# Varying a nanobody against a bacterial HPt domain

A lone histidine stands out on the target, a bacterial HPt domain-containing protein, amid helices bearing leucines, phenylalanines and glutamates. HPt domains typically use such a histidine to relay a phosphoryl group in signalling.

Target sequence: MNFKESAENLGLEEDEYLELIDLFVEVGKTDLDKLQSGIDDENAEEVAKAAHSLKGASGNLGLMEFFQIAKKIEEKGRNGQLEGTAEATRALKERLKAVAEFSRSA

Starting nanobody (VHH): QVQLQESGGGLVQAGGSLRLSCKASGIDLDGHIVTWYRQAPGKERELVALIIDGGLSKTVDSVKGRFTISRDNVQNTVYLEMNNLKPEDTAVYYCNAGSVLLSVDYWGQGTQVTVSS

The two are predicted to dock like this:
Amino acid sequence: MNFKESAENLGLEEDEYLELIDLFVEVGKTDLDKLQSGIDDENAEEVAKAAHSLKGASGNLGLMEFFQIAKKIEEKGRNGQLEGTAEATRALKERLKAVAEFSRSA
Amino acid sequence: QVQLQESGGGLVQAGGSLRLSCKASGIDLDGHIVTWYRQAPGKERELVALIIDGGLSKTVDSVKGRFTISRDNVQNTVYLEMNNLKPEDTAVYYCNAGSVLLSVDYWGQGTQVTVSS
């Protein structure tokens, strides 16, 4: 993760970009809970909606690995194919923790 | 050609309200982080509020509870609703649209907000 480069790409100071990262982590936890709930309820529409939000926010911030995983989950939700989405969601939770840890040490 | 156009600024008495608009042409704001900045005379530009995809938004502590940012994708417009305005809110307000995924960064020309005591 290169927060300095991403901030420059947005025309932001690094402190401003880190504020966006903190927001992403805070609300991302909520969106991941919604994603998990959708998987647990076998609600593909809810899975797609939660994944769409995570995909957009992560892409805006340049969190490309997070973005790609969220994009795949969204596609699966749109197609009603939830196989593998629980594993992908666990991967997103782990990456959100990594983003949060990196933000605090930066 | 991409353009961001701020509007809704003006002169208002302390305690009053204004609603700023940032309307885009040439891009869809839905694919961007939209940030309101302000710059008072002799001061550095400061972040005020932002909104990202998924409806995630943040306002800085100095305006928390008074300012609200929202997005209307049909109108391709982001709003900053400013309530209980104070003289220290006097500044030129700028709209910025950016995305690391797309490697873009666009600025509007700004709209003046003046709050009289």
């Amino acid at each position: 993760m290169n927060f300095k480069e991403s901030a420059e790409n947005l025309g932001l100071e690094e402190d401003e970009y880190l504020e966006l990262i903190d927001l992403f982590v805070e609300v991302g936890k909520t969106d991941l809970d919604k994603l998990q709930s959708g998987i647990d309820d076998e609600n593909a529409e809810e899975v797609a909606k939660a994944a769409h939000s995570l995909k957009g926010a992560s892409g805006n911030l340049g969190l490309m690995e997070f973005f790609q995983i969220a994009k795949k989950i969204e596609e699966k939700g749109r197609n009603g194919q939830l196989e593998g989405t629980a594993e992908a969601t666990r991967a997103l939770k782990e990456r959100l923790k990594a983003v949060a840890e990196f933000s605090r040490s930066a | 050609q991409v353009q961001l156009q701020e509007s809704g600024g003006g002169l208002v008495q302390a305690g009053g309200s204004l609603r700023l608009s940032c309307k885009a042409s040439g891009i869809d704001l839905d694919g961007h982080i939209v940030t309101w900045y302000r710059q008072a005379p002799g001061k550095e530009r400061e972040l005020v509020a932002l909104i990202i995809d998924g409806g995630l938004s943040k306002t800085v502590d100095s305006v928390k509870g008074r300012f609200t940012i929202s997005r209307d994708n049909v109108q391709n417009t982001v709003y900053l609703e400013m309530n209980n305005l104070k003289p220290e809110d006097t500044a030129v307000y700028y709209c910025n649209a950016g995305s690391v995924l797309l490697s873009v960064d666009y600025w509007g020309q700004g709209t003046q907000v003046t709050v009289s005591s």

All structures and binding effects here are computed predictions, not laboratory measurements. Numbering is sequential along each chain and follows no antibody scheme. Each variant is made from the best design so far, the current lead, and compared with it. The first lead is the starting nanobody, which the model cannot place reliably on the target.

## 1. Positions 32 and 101

H to G at position 32 in CDR1, with L to Y at position 101 in CDR3, is expected to leave affinity about the same. One mutation removes a ring and frees the backbone, while the other adds an aromatic ring. The binder's placement is uncertain before and after, so neither can be tied to a contact. The starting design remains the lead.

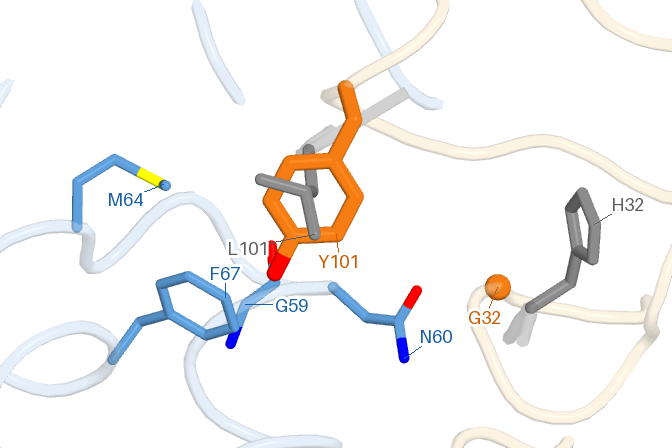
H to G at 32 and L to Y at 101 near target G59, N60, M64 and F67, with old side chains gray, new ones orange and target residues blue. In every panel, a dashed line is a polar contact in that particular model; the description keeps to bonds found in a majority of the models.

## 2. Positions 33 and 50

This variant combines I to T at position 33 in CDR1 and L to V at position 50 in CDR2, and little change in affinity is expected. Both side chains shrink, and threonine adds a hydroxyl. There is still no trustworthy binding mode to interpret, and neither mutation is kept.

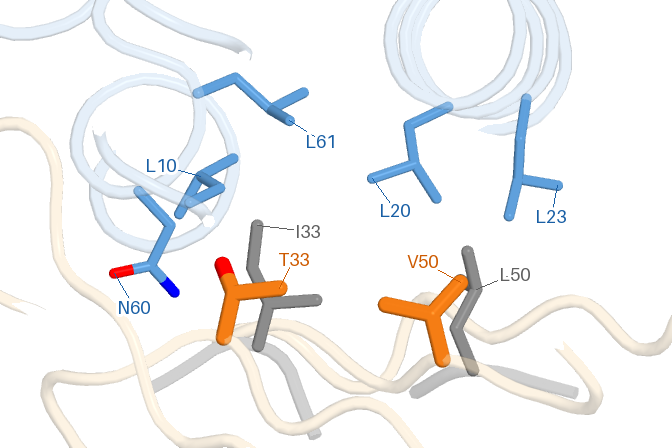
I to T at 33 and L to V at 50, with target L10, L20, L23, N60 and L61.

## 3. Positions 53 and 100

Introducing D to K at position 53 in CDR2 and V to K at position 100 in CDR3 is expected to reduce affinity. Added positive charge might seem to suit a glutamate-rich target, but a salt bridge needs a well-placed partner. With both complexes uncertain, contacts cannot explain the decline. The lead is unchanged.

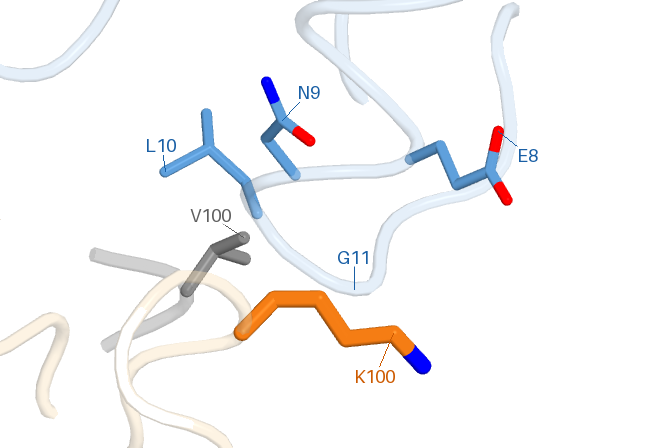
V to K at 100 near target E8, N9, L10 and G11, with the old binder overlaid on the new pose.

## 4. Positions 33 and 58

I to V at position 33, together with K to H at position 58 in CDR2, is expected to enhance affinity greatly. A defined pose now emerges. Binder V33 rests against target L10 and N60, while binder H58 lies against target L12, E16 and L20 and hydrogen-bonds to E16.

Histidine plausibly suits this mixed surface because its ring offers both a flat face for the leucines and a donor for the glutamate. Valine stays hydrophobic while taking less room than isoleucine. Their separate contributions are unknown, and both pass into the new lead.

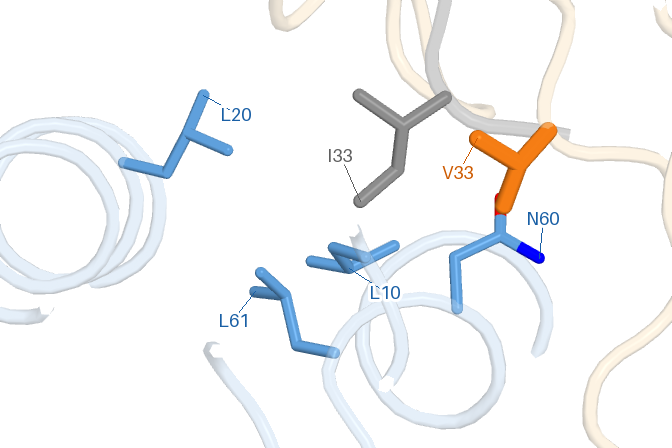
I to V at 33, with target L10, L20, N60 and L61.

## 5. Positions 53 and 56

Two CDR2 mutations, D to S at position 53 and L to F at position 56, are expected to reduce affinity sharply. In the lead, binder D53 touches target G56 and makes a backbone hydrogen bond to N60, and binder L56 sits on a hydrophobic patch of target L23, F24 and V27. S53 keeps only the G56 contact, and F56 no longer reaches F24.

The binder shifts, gaining packing against target L12, E16 and L20 but losing the hydrogen bonds from its D30 to target H52 and its H58 to target E16. The rigid phenyl ring may fit the patch poorly, though serine could share the blame. The variant is dropped.

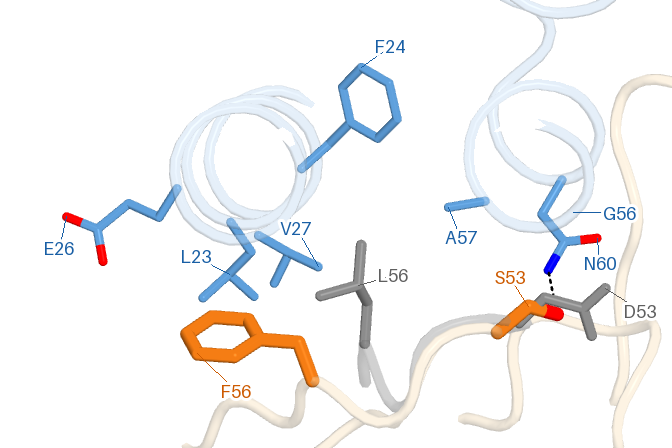
D to S at 53 and L to F at 56, with target L23, F24, V27, G56 and N60.

## 6. Positions 30 and 31

A large reduction in affinity is expected from D to S at position 30 and G to L at position 31, both in CDR1. Binder D30 hydrogen-bonds to target H52, whereas S30 only grazes target N60. L31, like the glycine before it, makes marginal contact with N60.

The pose moves, bringing binder V100 against target L10 and breaking binder D53's backbone bond to N60. Losing the carboxylate, losing glycine's flexibility or both could be responsible. The current lead stays.

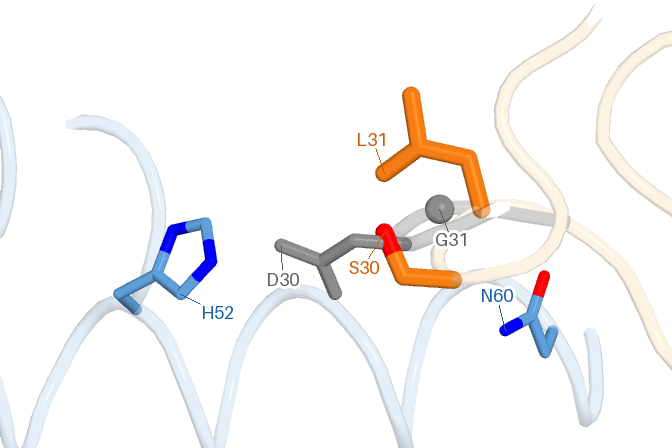
D to S at 30 and G to L at 31, with target H52 and N60.

## 7. Positions 53 and 56

With D to N at position 53 and L to E at position 56, the variant is expected to have much lower affinity. The model can no longer settle on a pose. Asparagine is close to aspartate in shape, but glutamate puts a charge where leucine met target L23, F24 and V27. Burying a charge without a partner is costly, making it the likelier cause. The pair is set aside.

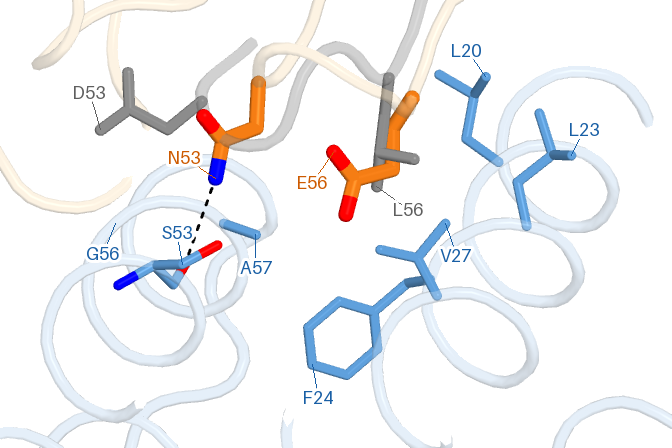
D to N at 53 and L to E at 56, with target L23, F24, V27, G56 and A57.

## 8. Positions 30 and 58

D to N at position 30 and H to N at position 58 are together expected to reduce affinity substantially. Both old residues hydrogen-bond to the target, D30 to H52 and H58 to E16, and the variant has no dependable pose. Asparagine can also form hydrogen bonds, but it may be a poor substitute for aspartate's charge or histidine's reach and ring. Neither is adopted.

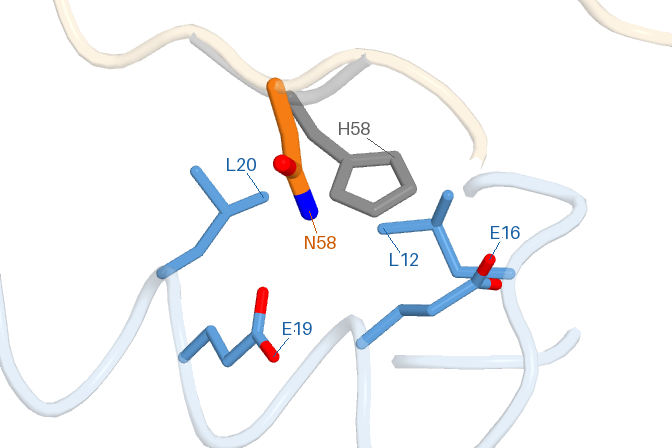
H to N at 58 near target L12, E16, E19 and L20, with the variant overlaid on the earlier design's pose.

## 9. Positions 56 and 101

Pairing L to R at position 56 with L to V at position 101 is expected to reduce affinity by a wide margin. Binder L101 had lain against target M64 and F67, but now the whole placement is uncertain. Like glutamate, arginine brings charge to the L23, F24 and V27 patch, suggesting that neither sign suits it, although the shorter valine may contribute. The lead holds.

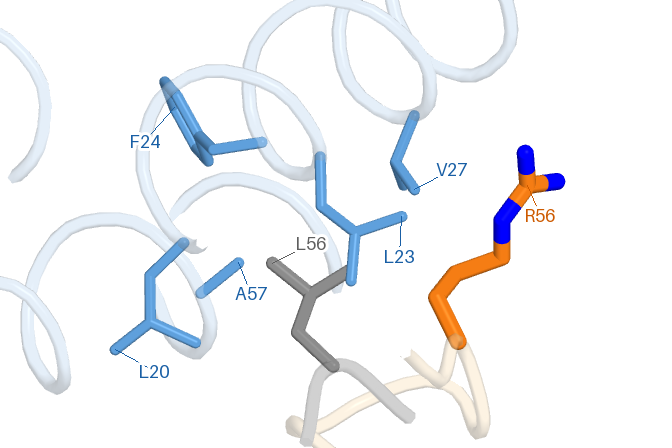
L to R at 56, with target L20, L23, F24, V27 and A57.

## 10. Positions 30 and 50

Here the mutations are D to L at position 30 and L to R at position 50, and affinity is expected to fall steeply. No reliable complex is found. Leucine's side chain cannot hydrogen-bond to target H52, and arginine puts a long, charged group where binder L50 touched target L12. Either mismatch could be enough, and both are discarded.

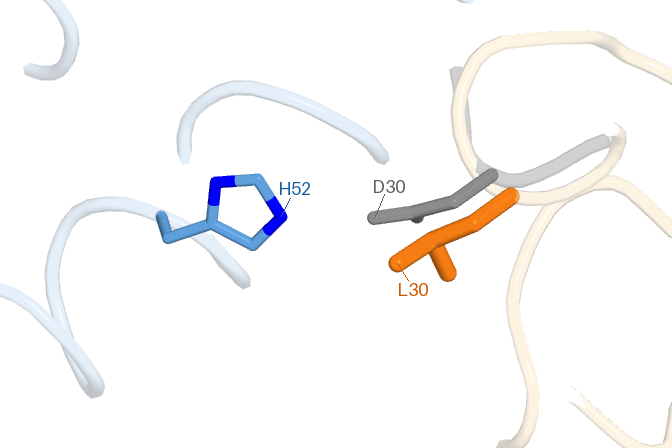
D to L at 30 near target H52, with the variant overlaid on the earlier design's pose.

## 11. Positions 30 and 56

D to G at position 30 plus L to T at position 56 is expected to reduce affinity greatly. G30 has no lasting contact in place of the bond to target H52. The smaller, more polar T56 touches target L23 and V27 but misses F24.

The binder slides, with its L50 and H58 meeting target L23 and its V100 meeting S6. Meanwhile binder V33, L50 and I52 leave target L10, L12 and N60, respectively. The new contacts apparently do not compensate, and the lead is retained.

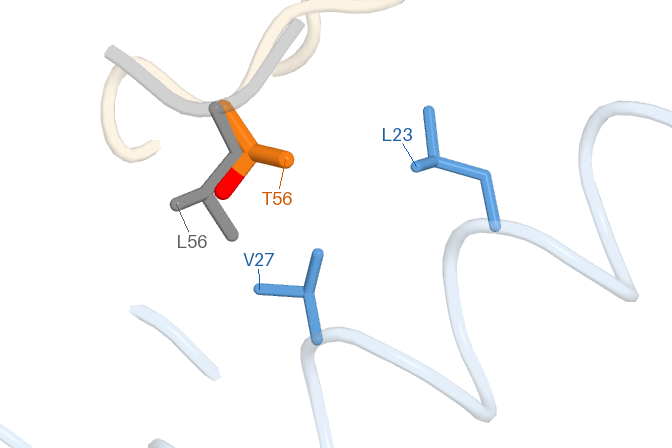
L to T at 56 near target L23 and V27, with the old binder overlaid on the new pose.

## 12. Positions 56 and 101

The combination of L to I at position 56 and L to P at position 101 is expected to enhance affinity. Binder I56 keeps leucine's contacts with target L23, F24 and V27. P101 gives up the contacts with target M64 and F67 and forms no persistent new ones.

Contacts therefore do not explain the gain. Isoleucine preserves hydrophobic volume in a different shape, and proline may stiffen CDR3, but neither effect is isolated. This variant becomes the current lead.

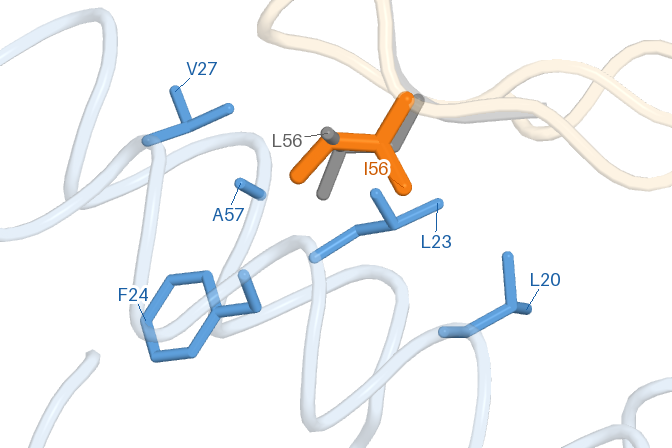
L to I at 56, with target L20, L23, F24, V27 and A57.

## 13. Positions 30 and 56

D to A at position 30, alongside I to Y at position 56, is expected to reduce affinity heavily. Binder Y56 covers the same patch, extends to target G28 and A57, and hydrogen-bonds to target D31. Binder L50 also reaches target L20.

However, A30 loses the bond to target H52, binder H58 loses its bond to E16, and the binder's framework L47 leaves target L12. A richer set of contacts at one position can thus accompany a poorer prediction overall. Neither mutation carries forward.

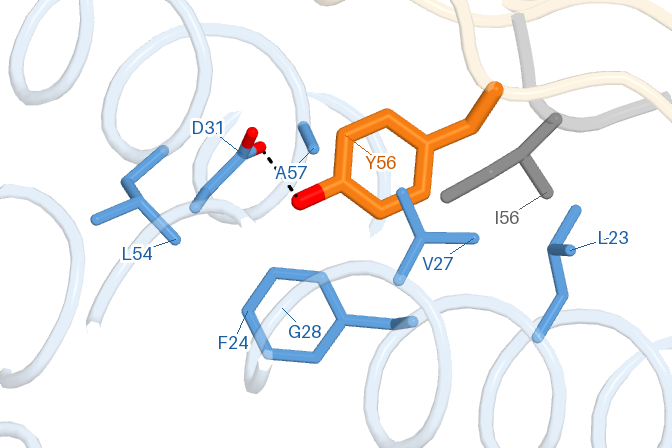
I to Y at 56, with target L23, F24, V27, G28, D31 and A57.

## 14. Positions 33 and 52

For V to Y at position 33 and I to Y at position 52 in CDR2, the expected result is a severe drop in affinity. In the lead, both binder residues touch target N60, with V33 also on L10 and I52 on L61. The variant cannot be placed with confidence, perhaps because the tyrosines crowd a space suited to compact side chains. The lead is unchanged.

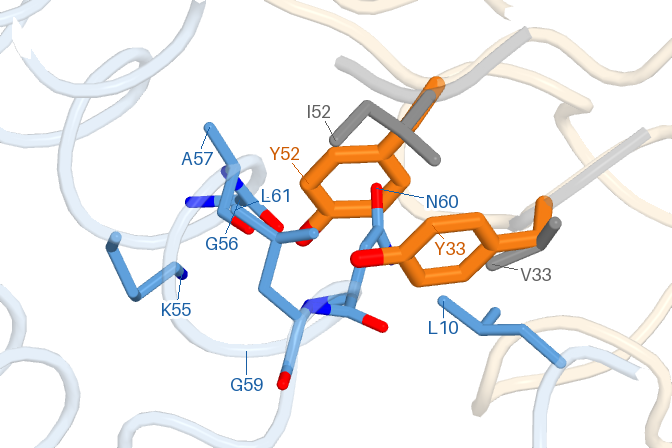
V to Y at 33 and I to Y at 52 near target L10, N60 and L61, with the variant overlaid on the earlier design's pose.

## 15. Positions 53 and 99

D to N at position 53, with S to H at position 99 in CDR3, is expected to enhance affinity greatly. Binder N53 keeps the contact with target G56 and the backbone bond to N60, and adds target A57. H99, like serine, has no stable contact, yet its neighbours engage: V100 with target N60, and P101 with target G59 and F67.

A neutral amide may sit more easily than a carboxylate against glycine and alanine, while H99 may reshape CDR3. The credit cannot be divided, but asparagine's presence here strengthens the suspicion against glutamate in variant 7. Both mutations enter the new lead.

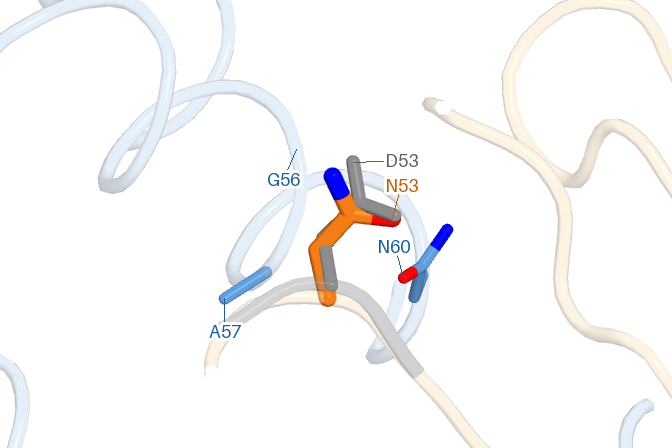
D to N at 53, with target G56, A57 and N60.

## 16. Positions 30 and 56

Making D to Y at position 30 and I to V at position 56 is expected to reduce affinity drastically. The pose becomes uncertain. Binder I56 spans target L20, L23, F24 and V27 in the current lead, and valine may be too short to do so. Tyrosine also replaces the small, charged partner of target H52 with a bulky ring. The pair is not kept.

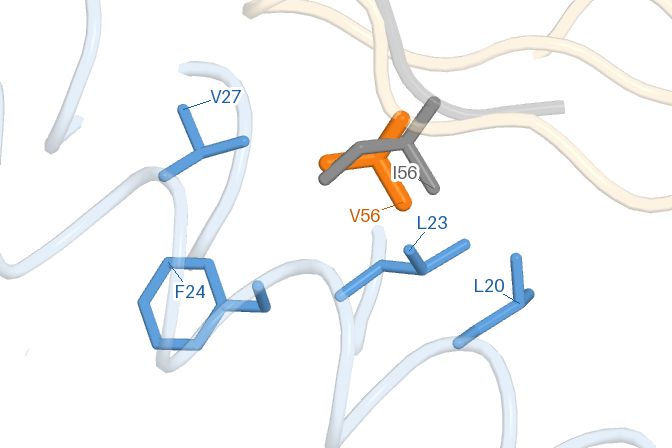
I to V at 56, with target L20, L23, F24 and V27.

## 17. Positions 30 and 57

D to E at position 30 and S to I at position 57 in CDR2 are expected to reduce affinity considerably. E30 keeps the charge but only brushes target H52, without the hydrogen bond, suggesting that length matters too. Where serine skimmed target L20, I57 skims L20 and L23, and neighbouring binder I56 loses target V27. The current lead stands.

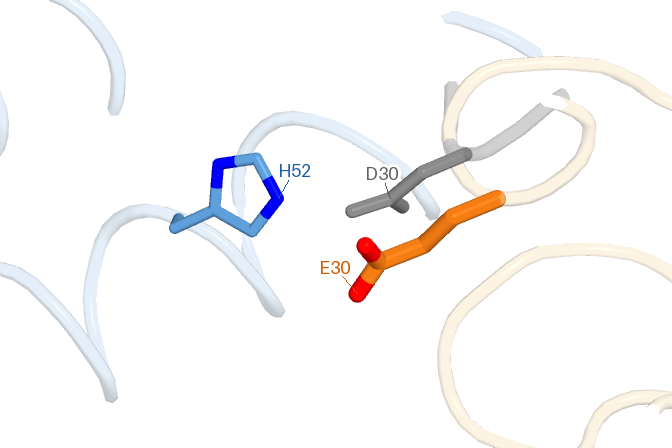
D to E at 30, with target H52.

## What this target wants from a binder

The best design overall is variant 15, with a confidently modelled interface and far higher expected affinity than the start. It carries I to V at position 33, D to N at 53, L to I at 56, K to H at 58, S to H at 99 and L to P at 101.

Final sequence: QVQLQESGGGLVQAGGSLRLSCKASGIDLDGHVVTWYRQAPGKERELVALIINGGISHTVDSVKGRFTISRDNVQNTVYLEMNNLKPEDTAVYYCNAGHVPLSVDYWGQGTQVTVSS

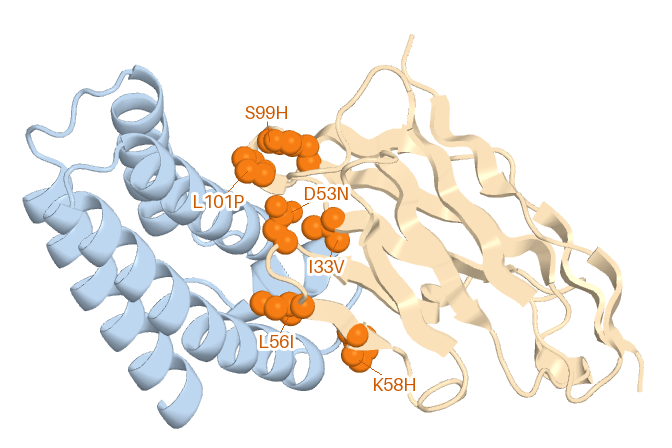
The whole final complex, with the target pale blue, the binder pale orange and side chains that differ from the start as orange spheres.

Because mutations came in pairs, preferences at single positions are inferences. The predictions favor aspartate at binder position 30, bonded to target H52, and histidine at 58, against target L12 and bonded to E16. At 56 they favor isoleucine, or leucine, on the patch of target L20, L23, F24 and V27.

Around target N60, they favor compact binder residues: G31 and N53 for backbone hydrogen bonds, and V33, I52 and V100 for packing. Binder L47 and L50 give hydrophobic cover to target L12. P101 lies against target G59, M64 and F67, possibly helped indirectly by H99.

The predictions argue against replacing D30, even with glutamate or asparagine, and against charged, aromatic or shorter side chains at 56. They also disfavor tyrosines at both 33 and 52, and extra contacts gained at the cost of the hydrogen bonds to target H52 and E16.